# Side-chain swaps in a minibinder against a DUF2249 protein

The target is a DUF2249 domain-containing protein from Pseudomonadota.

Target sequence: MAAELTAPHWQASDGKHIDVRDLPPPEPMLQILALLETVETGDIIVHHHREPIYLYPELAERGWNHEVMEDALAEGGEFRLRIWRGSR

Starting binder: SIYRVIRALEARPRQIPNDIPEFKEIKEATKRKLQDAKENEPDAKKKAKNVRKYKKLLRLLRRLLMIARILYKQISRKLREARAIAA

Co-folded model of the target and the binder:
Amino acid sequence: MAAELTAPHWQASDGKHIDVRDLPPPEPMLQILALLETVETGDIIVHHHREPIYLYPELAERGWNHEVMEDALAEGGEFRLRIWRGSR
Amino acid sequence: SIYRVIRALEARPRQIPNDIPEFKEIKEATKRKLQDAKENEPDAKKKAKNVRKYKKLLRLLRRLLMIARILYKQISRKLREARAIAA
């Protein structure tokens, strides 16, 4: 059913975080999509080593919105993506 | 919106050409692992588990390649159109 989550993941005040930076393809996409199936409310924050451009059509198909988090804190060699449902 | 995503990606052409051969290589390795599990695993439960795993991975890799090829074709078409206008 759902893929087994092996990437670090945790709940924070800004949403559910998952860090897929150390995973080889196609594991980042597999694990992000598996996490999305478990989240009922709130935002998801993805930590990736680059922009996950192949994820975007999959999100749109499933009704998820996304936004690149371009604040200065993401400069530390990681790419952060915020994912959420509904209009906002 | 798929159109907003595609437009942003047209500014980032170097990632897609490198990804396609990588995804193909992983897909071919996964095919070999699937065939090996079908032919060579003597434990029926372990065999079934491995076959399900590799089939799932193959489905995902096919989708990744489809997306990558679509995006690459869009970027390639835009470049050809821009070159035709500039000529």

All structures and binding effects here are computed predictions, and none has been measured.

## Leu9 to Phe, Asp19 to Tyr

Putting phenylalanine in place of Leu9 and tyrosine in place of Asp19 in the binder is expected to lower affinity sharply. In the starting design, Leu9 rests on target Ile53, while Asp19 makes a salt bridge to target Arg50 and a hydrogen bond to target Tyr54. The mutant has no reliable pose. Added bulk or lost charge could be responsible, and the starting design remains the parent, meaning the best design so far.

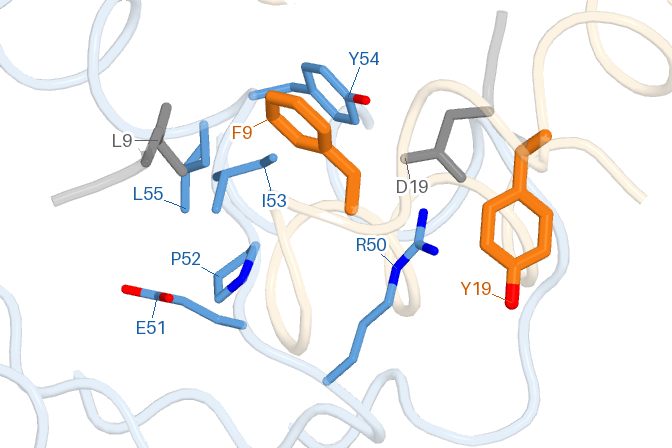
Phe9 and Tyr19 overlaid on the parent's pose near target Arg50, Ile53 and Tyr54, with old side chains gray, new ones orange and target residues blue. The close-ups each come from a single predicted structure, whose polar contacts are dashed; only those that persist from model to model count as bonds in the text.

## Ala68 to Glu

With glutamate in place of Ala68, predicted affinity falls far below the parent's. Alanine sits against target Tyr54, and the mutant cannot be placed with confidence. Pressing a carboxylate against that ring probably costs it water without supplying a countercharge. The swap is dropped.

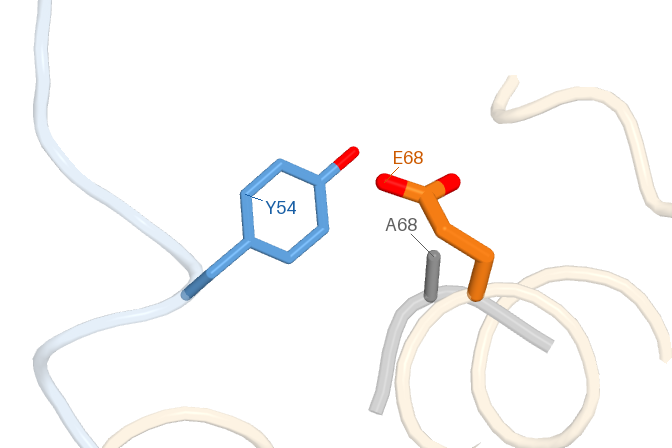
Glutamate in place of Ala68, overlaid on the parent's pose beside target Tyr54.

## Asp19 to Tyr, Lys56 to Trp

Carrying tyrosine in place of Asp19 and tryptophan in place of Lys56, the binder is predicted to bind much more weakly than the parent. Lys56 only grazes the target's first three residues and Leu30, whereas Asp19 holds target Arg50 and Tyr54. Both Tyr19 mutants lack a dependable pose, which casts suspicion on that swap, though neither isolates it. The parent stays.

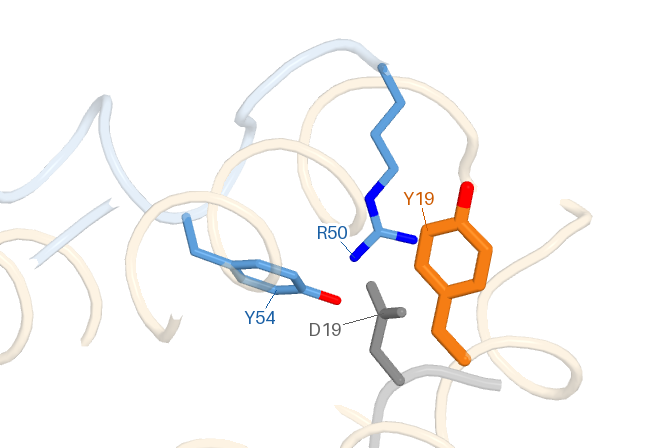
Tyrosine in place of Asp19, overlaid on the parent's pose near target Arg50 and Tyr54.

## Lys56 to Thr, Ala68 to Gly

What threonine in place of Lys56 and glycine in place of Ala68 do to predicted binding is leave it about as is. Thr56 keeps only a faint contact with target Leu30, and Gly68 just brushes target Tyr54. Alanine's methyl group seems dispensable, so glutamate's penalty likely comes from the charge or bulk it adds. Neither swap is kept.

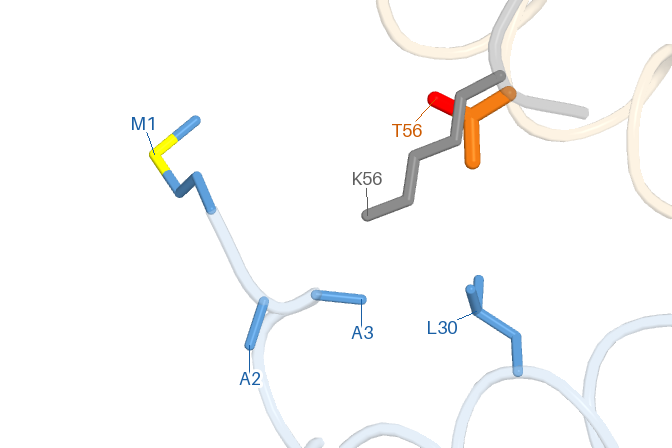
Threonine in place of Lys56, with target Met1, Ala2, Ala3 and Leu30.

## Leu64 to Met, Ile67 to Trp

If you put methionine in place of Leu64 and tryptophan in place of Ile67, predicted binding goes up substantially. Met64 keeps leucine's contacts with target Pro26 and Met29 but loses Tyr54. Where Ile67 touches target Tyr54, Pro57 and Glu58, Trp67 lies against Pro57 alone.

Aromatic rings pack well on proline, so a broad indole face may be worth more than the lost contacts, although the pairing prevents assigning credit. This mutant becomes the parent.

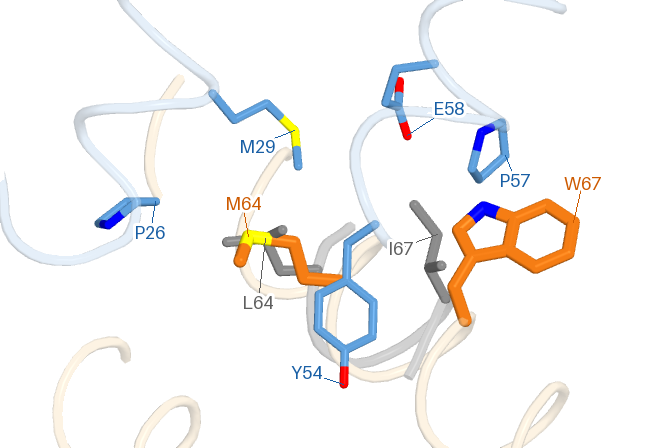
Met64 and Trp67 replacing leucine and isoleucine, with target Pro26, Met29, Tyr54, Pro57 and Glu58.

## Asp19 to Ser

Serine in place of Asp19 is predicted to disfavor binding. Serine still touches target Tyr54, but the hydrogen bond to it and the salt bridge to target Arg50 disappear. The pose also shifts: among other changes, binder Phe23 leaves target Pro25 and binder Val5 meets target Pro57. This single swap suggests that the carboxylate matters, consistent with the tyrosine mutants. Asp19 stays.

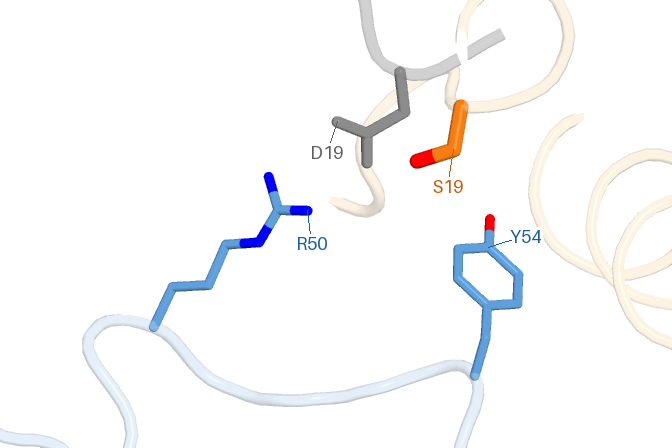
Serine in place of Asp19, with target Arg50 and Tyr54.

## Glu22 to Lys, Ala68 to Ile

Lysine in place of Glu22 with isoleucine in place of Ala68 is expected to lower affinity. Position 22 loses its faint contact with target Pro25, while Ile68 sits on target Tyr54 as alanine does. Nearby packing rearranges, with binder Leu60 trading target Leu30 for Leu33 and Glu58, and binder Leu61 leaving target Pro26. Either the charge reversal or the extra bulk could be at fault, and the parent is unchanged.

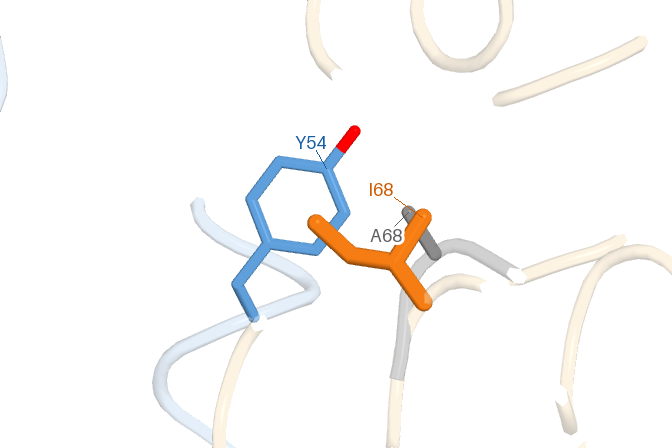
Isoleucine in place of Ala68, beside target Tyr54.

## Leu60 to Met

With methionine in place of Leu60, predicted affinity improves over the parent. In this parent, leucine reaches only target Leu30, whereas methionine spans Pro26, Met29 and Leu30. Binder Trp67 also picks up target Glu58. A longer, unbranched side chain probably follows this hydrophobic patch more closely. Met60 is carried forward.

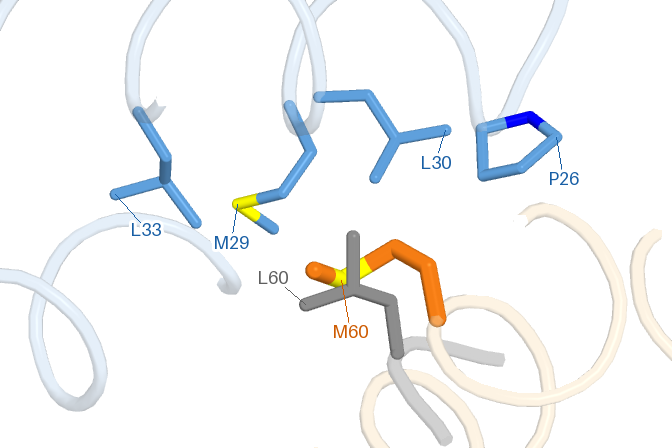
Methionine in place of Leu60, with target Pro26, Met29, Leu30 and Leu33.

## Glu22 to Asp, Phe23 to Tyr

Carrying aspartate in place of Glu22 and tyrosine in place of Phe23, the binder forms a modelled interaction that roughly matches the parent's. Asp22 loses glutamate's glancing contact with target Pro25. Tyr23 preserves the ring's packing against target Pro25 and Tyr54 and adds a hydrogen bond to Arg50, with no evident net benefit. Neither swap is adopted.

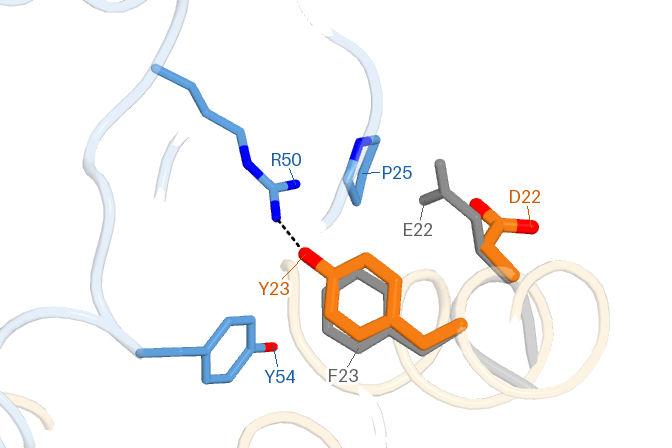
Asp22 and Tyr23 replacing glutamate and phenylalanine, with target Pro25, Arg50 and Tyr54.

## Gln15 to Leu, Met64 to Leu

The predicted effect of leucine in place of both Gln15 and Met64 is to leave binding about where it is. Position 15 loses contact with target Arg50. Leu64 keeps target Pro26 and Met29, and both it and binder Trp67 gain target Tyr54. Unless these effects cancel, this hints that Trp67 supplies most of the earlier gain it shares with Met64. The parent stays.

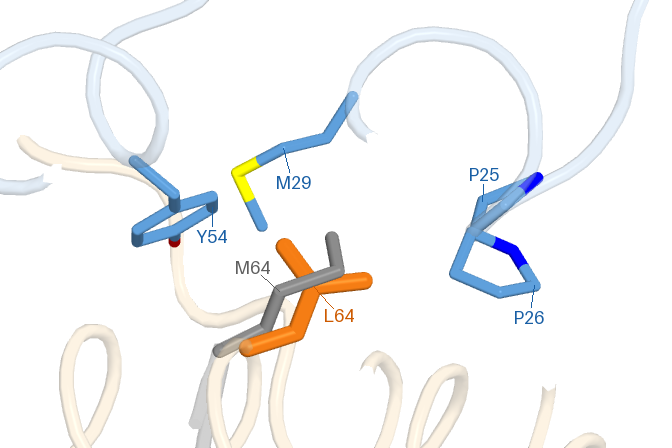
Leucine in place of Met64, with target Pro25, Pro26, Met29 and Tyr54.

## Leu61 to Ile

If you put isoleucine in place of Leu61, predicted binding stays put. Both isomers rest against target Pro26, while target Leu30 exchanges a contact with binder Lys56 for one with Leu57. The branching point appears to matter little here, and Leu61 remains.

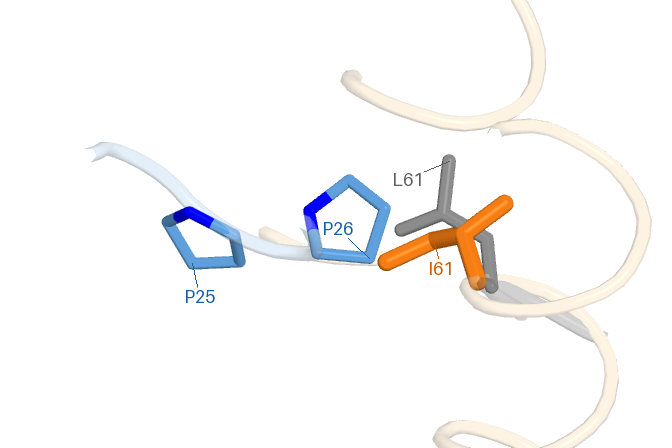
Isoleucine in place of Leu61, with target Pro25 and Pro26.

## Phe23 to Tyr

Tyrosine in place of Phe23, on its own, has a neutral influence on predicted binding. Either ring lies against target Pro25 and Tyr54. The hydrogen bond to target Arg50 is absent this time, suggesting that the ring does the work and the hydroxyl is optional. Phe23 is retained.

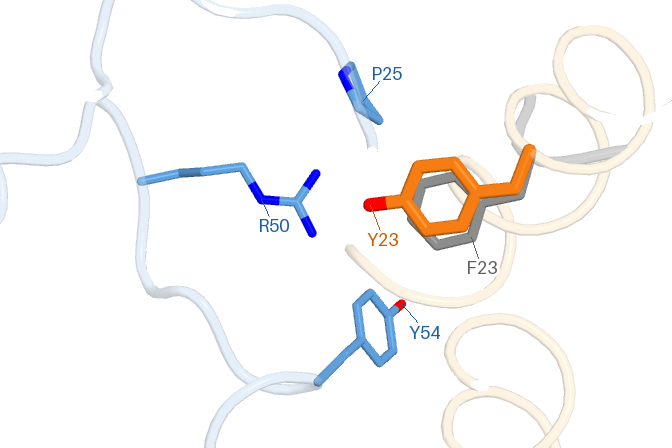
Tyrosine in place of Phe23, with target Pro25, Arg50 and Tyr54.

## Lys56 to Leu, Leu57 to Gln

Leucine in place of Lys56 with glutamine in place of Leu57 is expected to raise affinity. Position 56 moves from target Leu30 to Met1 and Ala3. Gln57 keeps leucine's contact with target Pro26 and adds a hydrogen bond to Glu27. Elsewhere, binder Arg52 engages target Met1 and the Ala2 backbone, and binder Gln15 hydrogen-bonds to target Arg50.

Nonpolar packing at the target's N-terminus and an amide beside its glutamate could both help. The swaps enter the parent together.

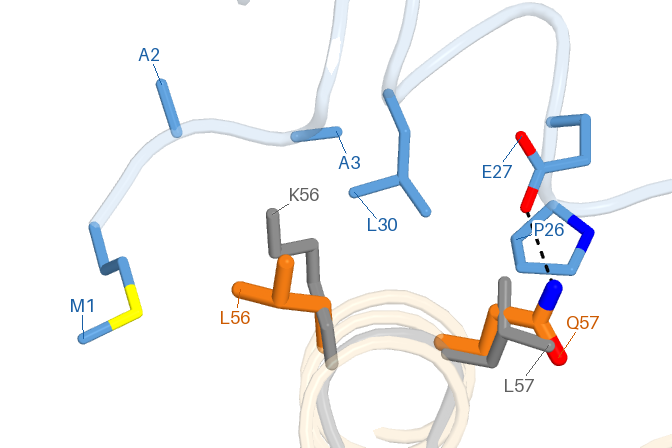
Leu56 and Gln57 replacing lysine and leucine, with target Met1, Ala3, Pro26, Glu27 and Leu30.

## Arg12 to Leu

With leucine in place of Arg12, predicted affinity holds at about the parent's level. The salt bridge to target Glu51 is lost, and leucine finds no lasting partner. The bridge may gain little over leaving both charges in water. The parent keeps Arg12.

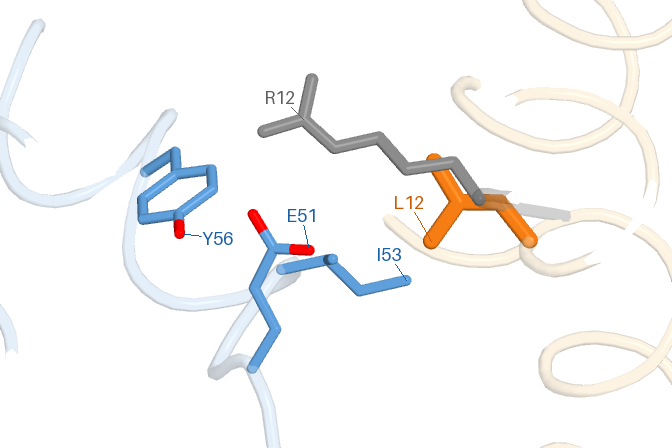
Leucine in place of Arg12, with target Glu51, Ile53 and Tyr56.

## Arg12 to Ala, Arg52 to Lys

Carrying alanine in place of Arg12 and lysine in place of Arg52, the binder is predicted to bind about as well as the parent. The bridge to target Glu51 goes again. Lys52 still touches target Met1 but lacks arginine's hydrogen bond to the Ala2 backbone. Neither polar contact looks essential, and neither swap is kept.

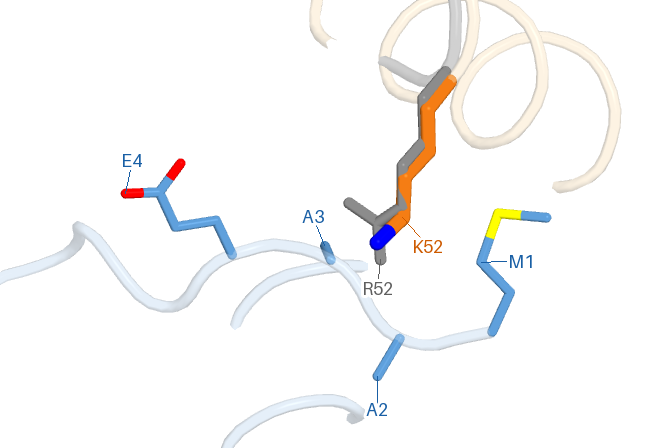
Lysine in place of Arg52, with target Met1 through Glu4.

## Ala68 to Ile, Arg69 to Pro

What isoleucine in place of Ala68 and proline in place of Arg69 do to predicted binding is strengthen it. Position 68 stays on target Tyr54, and neither residue at 69 holds the target. Farther away, binder Arg4 gains a salt bridge to target Glu70, binder Arg12 settles against target Glu51, and binder Arg59 approaches the like-charged target Arg62.

The local contacts do not explain the gain. Proline may bend or end the helix, but Ile68 also occurs in a mutant predicted to be weaker, so neither swap earns credit alone. Both are carried forward.

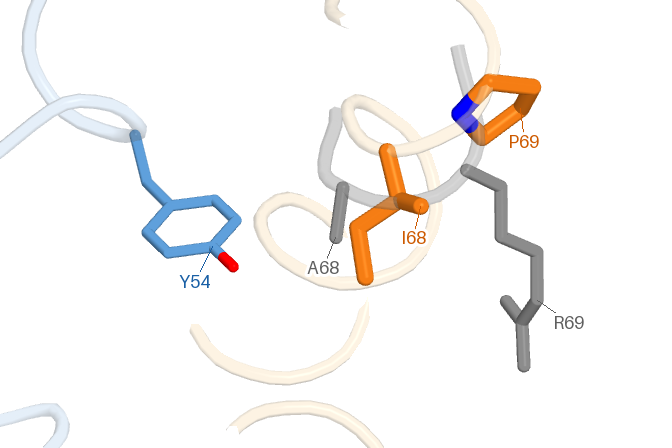
Ile68 and Pro69 replacing alanine and arginine, with target Tyr54.

## Arg52 to Lys

If you put lysine in place of Arg52 by itself, predicted binding stays about level. Here lysine reproduces both the packing on target Met1 and the hydrogen bond to the Ala2 backbone. Either long, basic side chain seems adequate, and Arg52 remains.

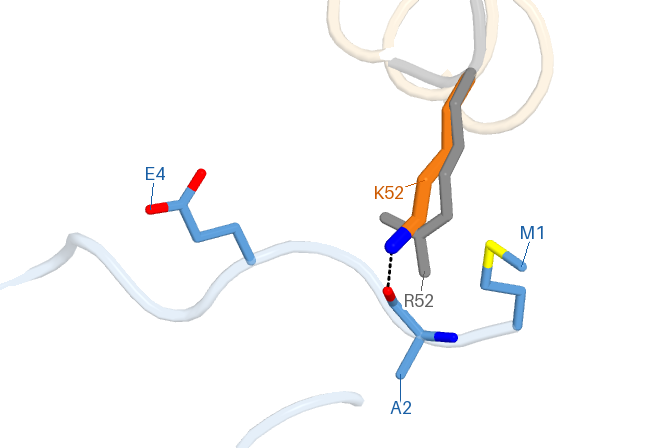
Lysine in place of Arg52, with target Met1, Ala2 and Glu4.

## Arg63 to Lys

Lysine in place of Arg63 has a neutral influence on computed binding. Like arginine, it lies along target Glu58 and forms salt bridges with Glu58 and Glu61, so either positive group appears to serve. Binder Arg59 also moves away from target Arg62, without a clear payoff. The parent stands.

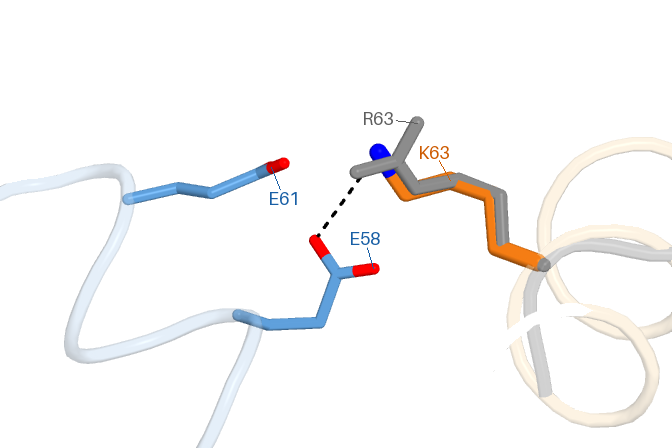
Lysine in place of Arg63, with target Glu58 and Glu61.

## What this target wants from a binder

The best design of the series carries Leu56, Gln57, Met60, Met64, Trp67, Ile68 and Pro69. Its interface is modelled with confidence, and its predicted binding is far better than the starting design's.

Best design: SIYRVIRALEARPRQIPNDIPEFKEIKEATKRKLQDAKENEPDAKKKAKNVRKYKLQLRMLRRMLMWIPILYKQISRKLREARAIAA

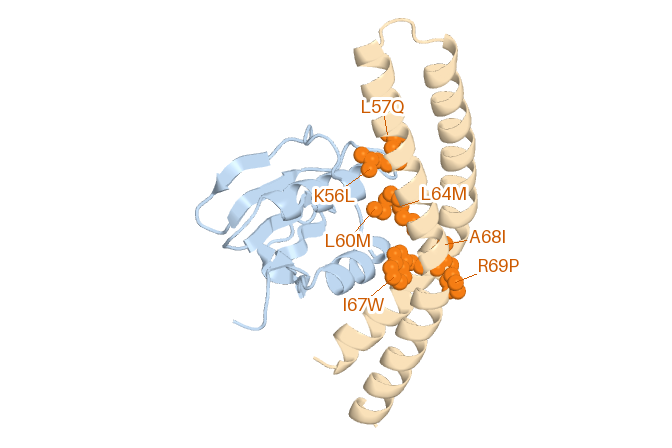
The whole complex, with the target pale blue, the binder pale orange and side chains that differ from the start as orange spheres.

The predictions favor hydrophobic cover for target Pro26, Met29 and Leu30: methionine at binder position 60, leucine or isoleucine at 61, and methionine or leucine at 64. They also favor tryptophan at 67 against target Pro57, though it is never introduced alone, and accept phenylalanine or tyrosine at 23 against target Pro25 and Tyr54. The binder pairs Leu56 with Gln57 and Ile68 with Pro69 are supported only as pairs.

Among polar contacts, binder Asp19 has the strongest support, linking target Arg50 and Tyr54. Arginine or lysine at binder position 63 suits target Glu58 and Glu61, and either serves at 52, while position 12 tolerates losing its charge. The predictions argue against replacing Asp19 with serine or tyrosine, putting glutamate at 68 beside target Tyr54, and combining Lys22 with Ile68.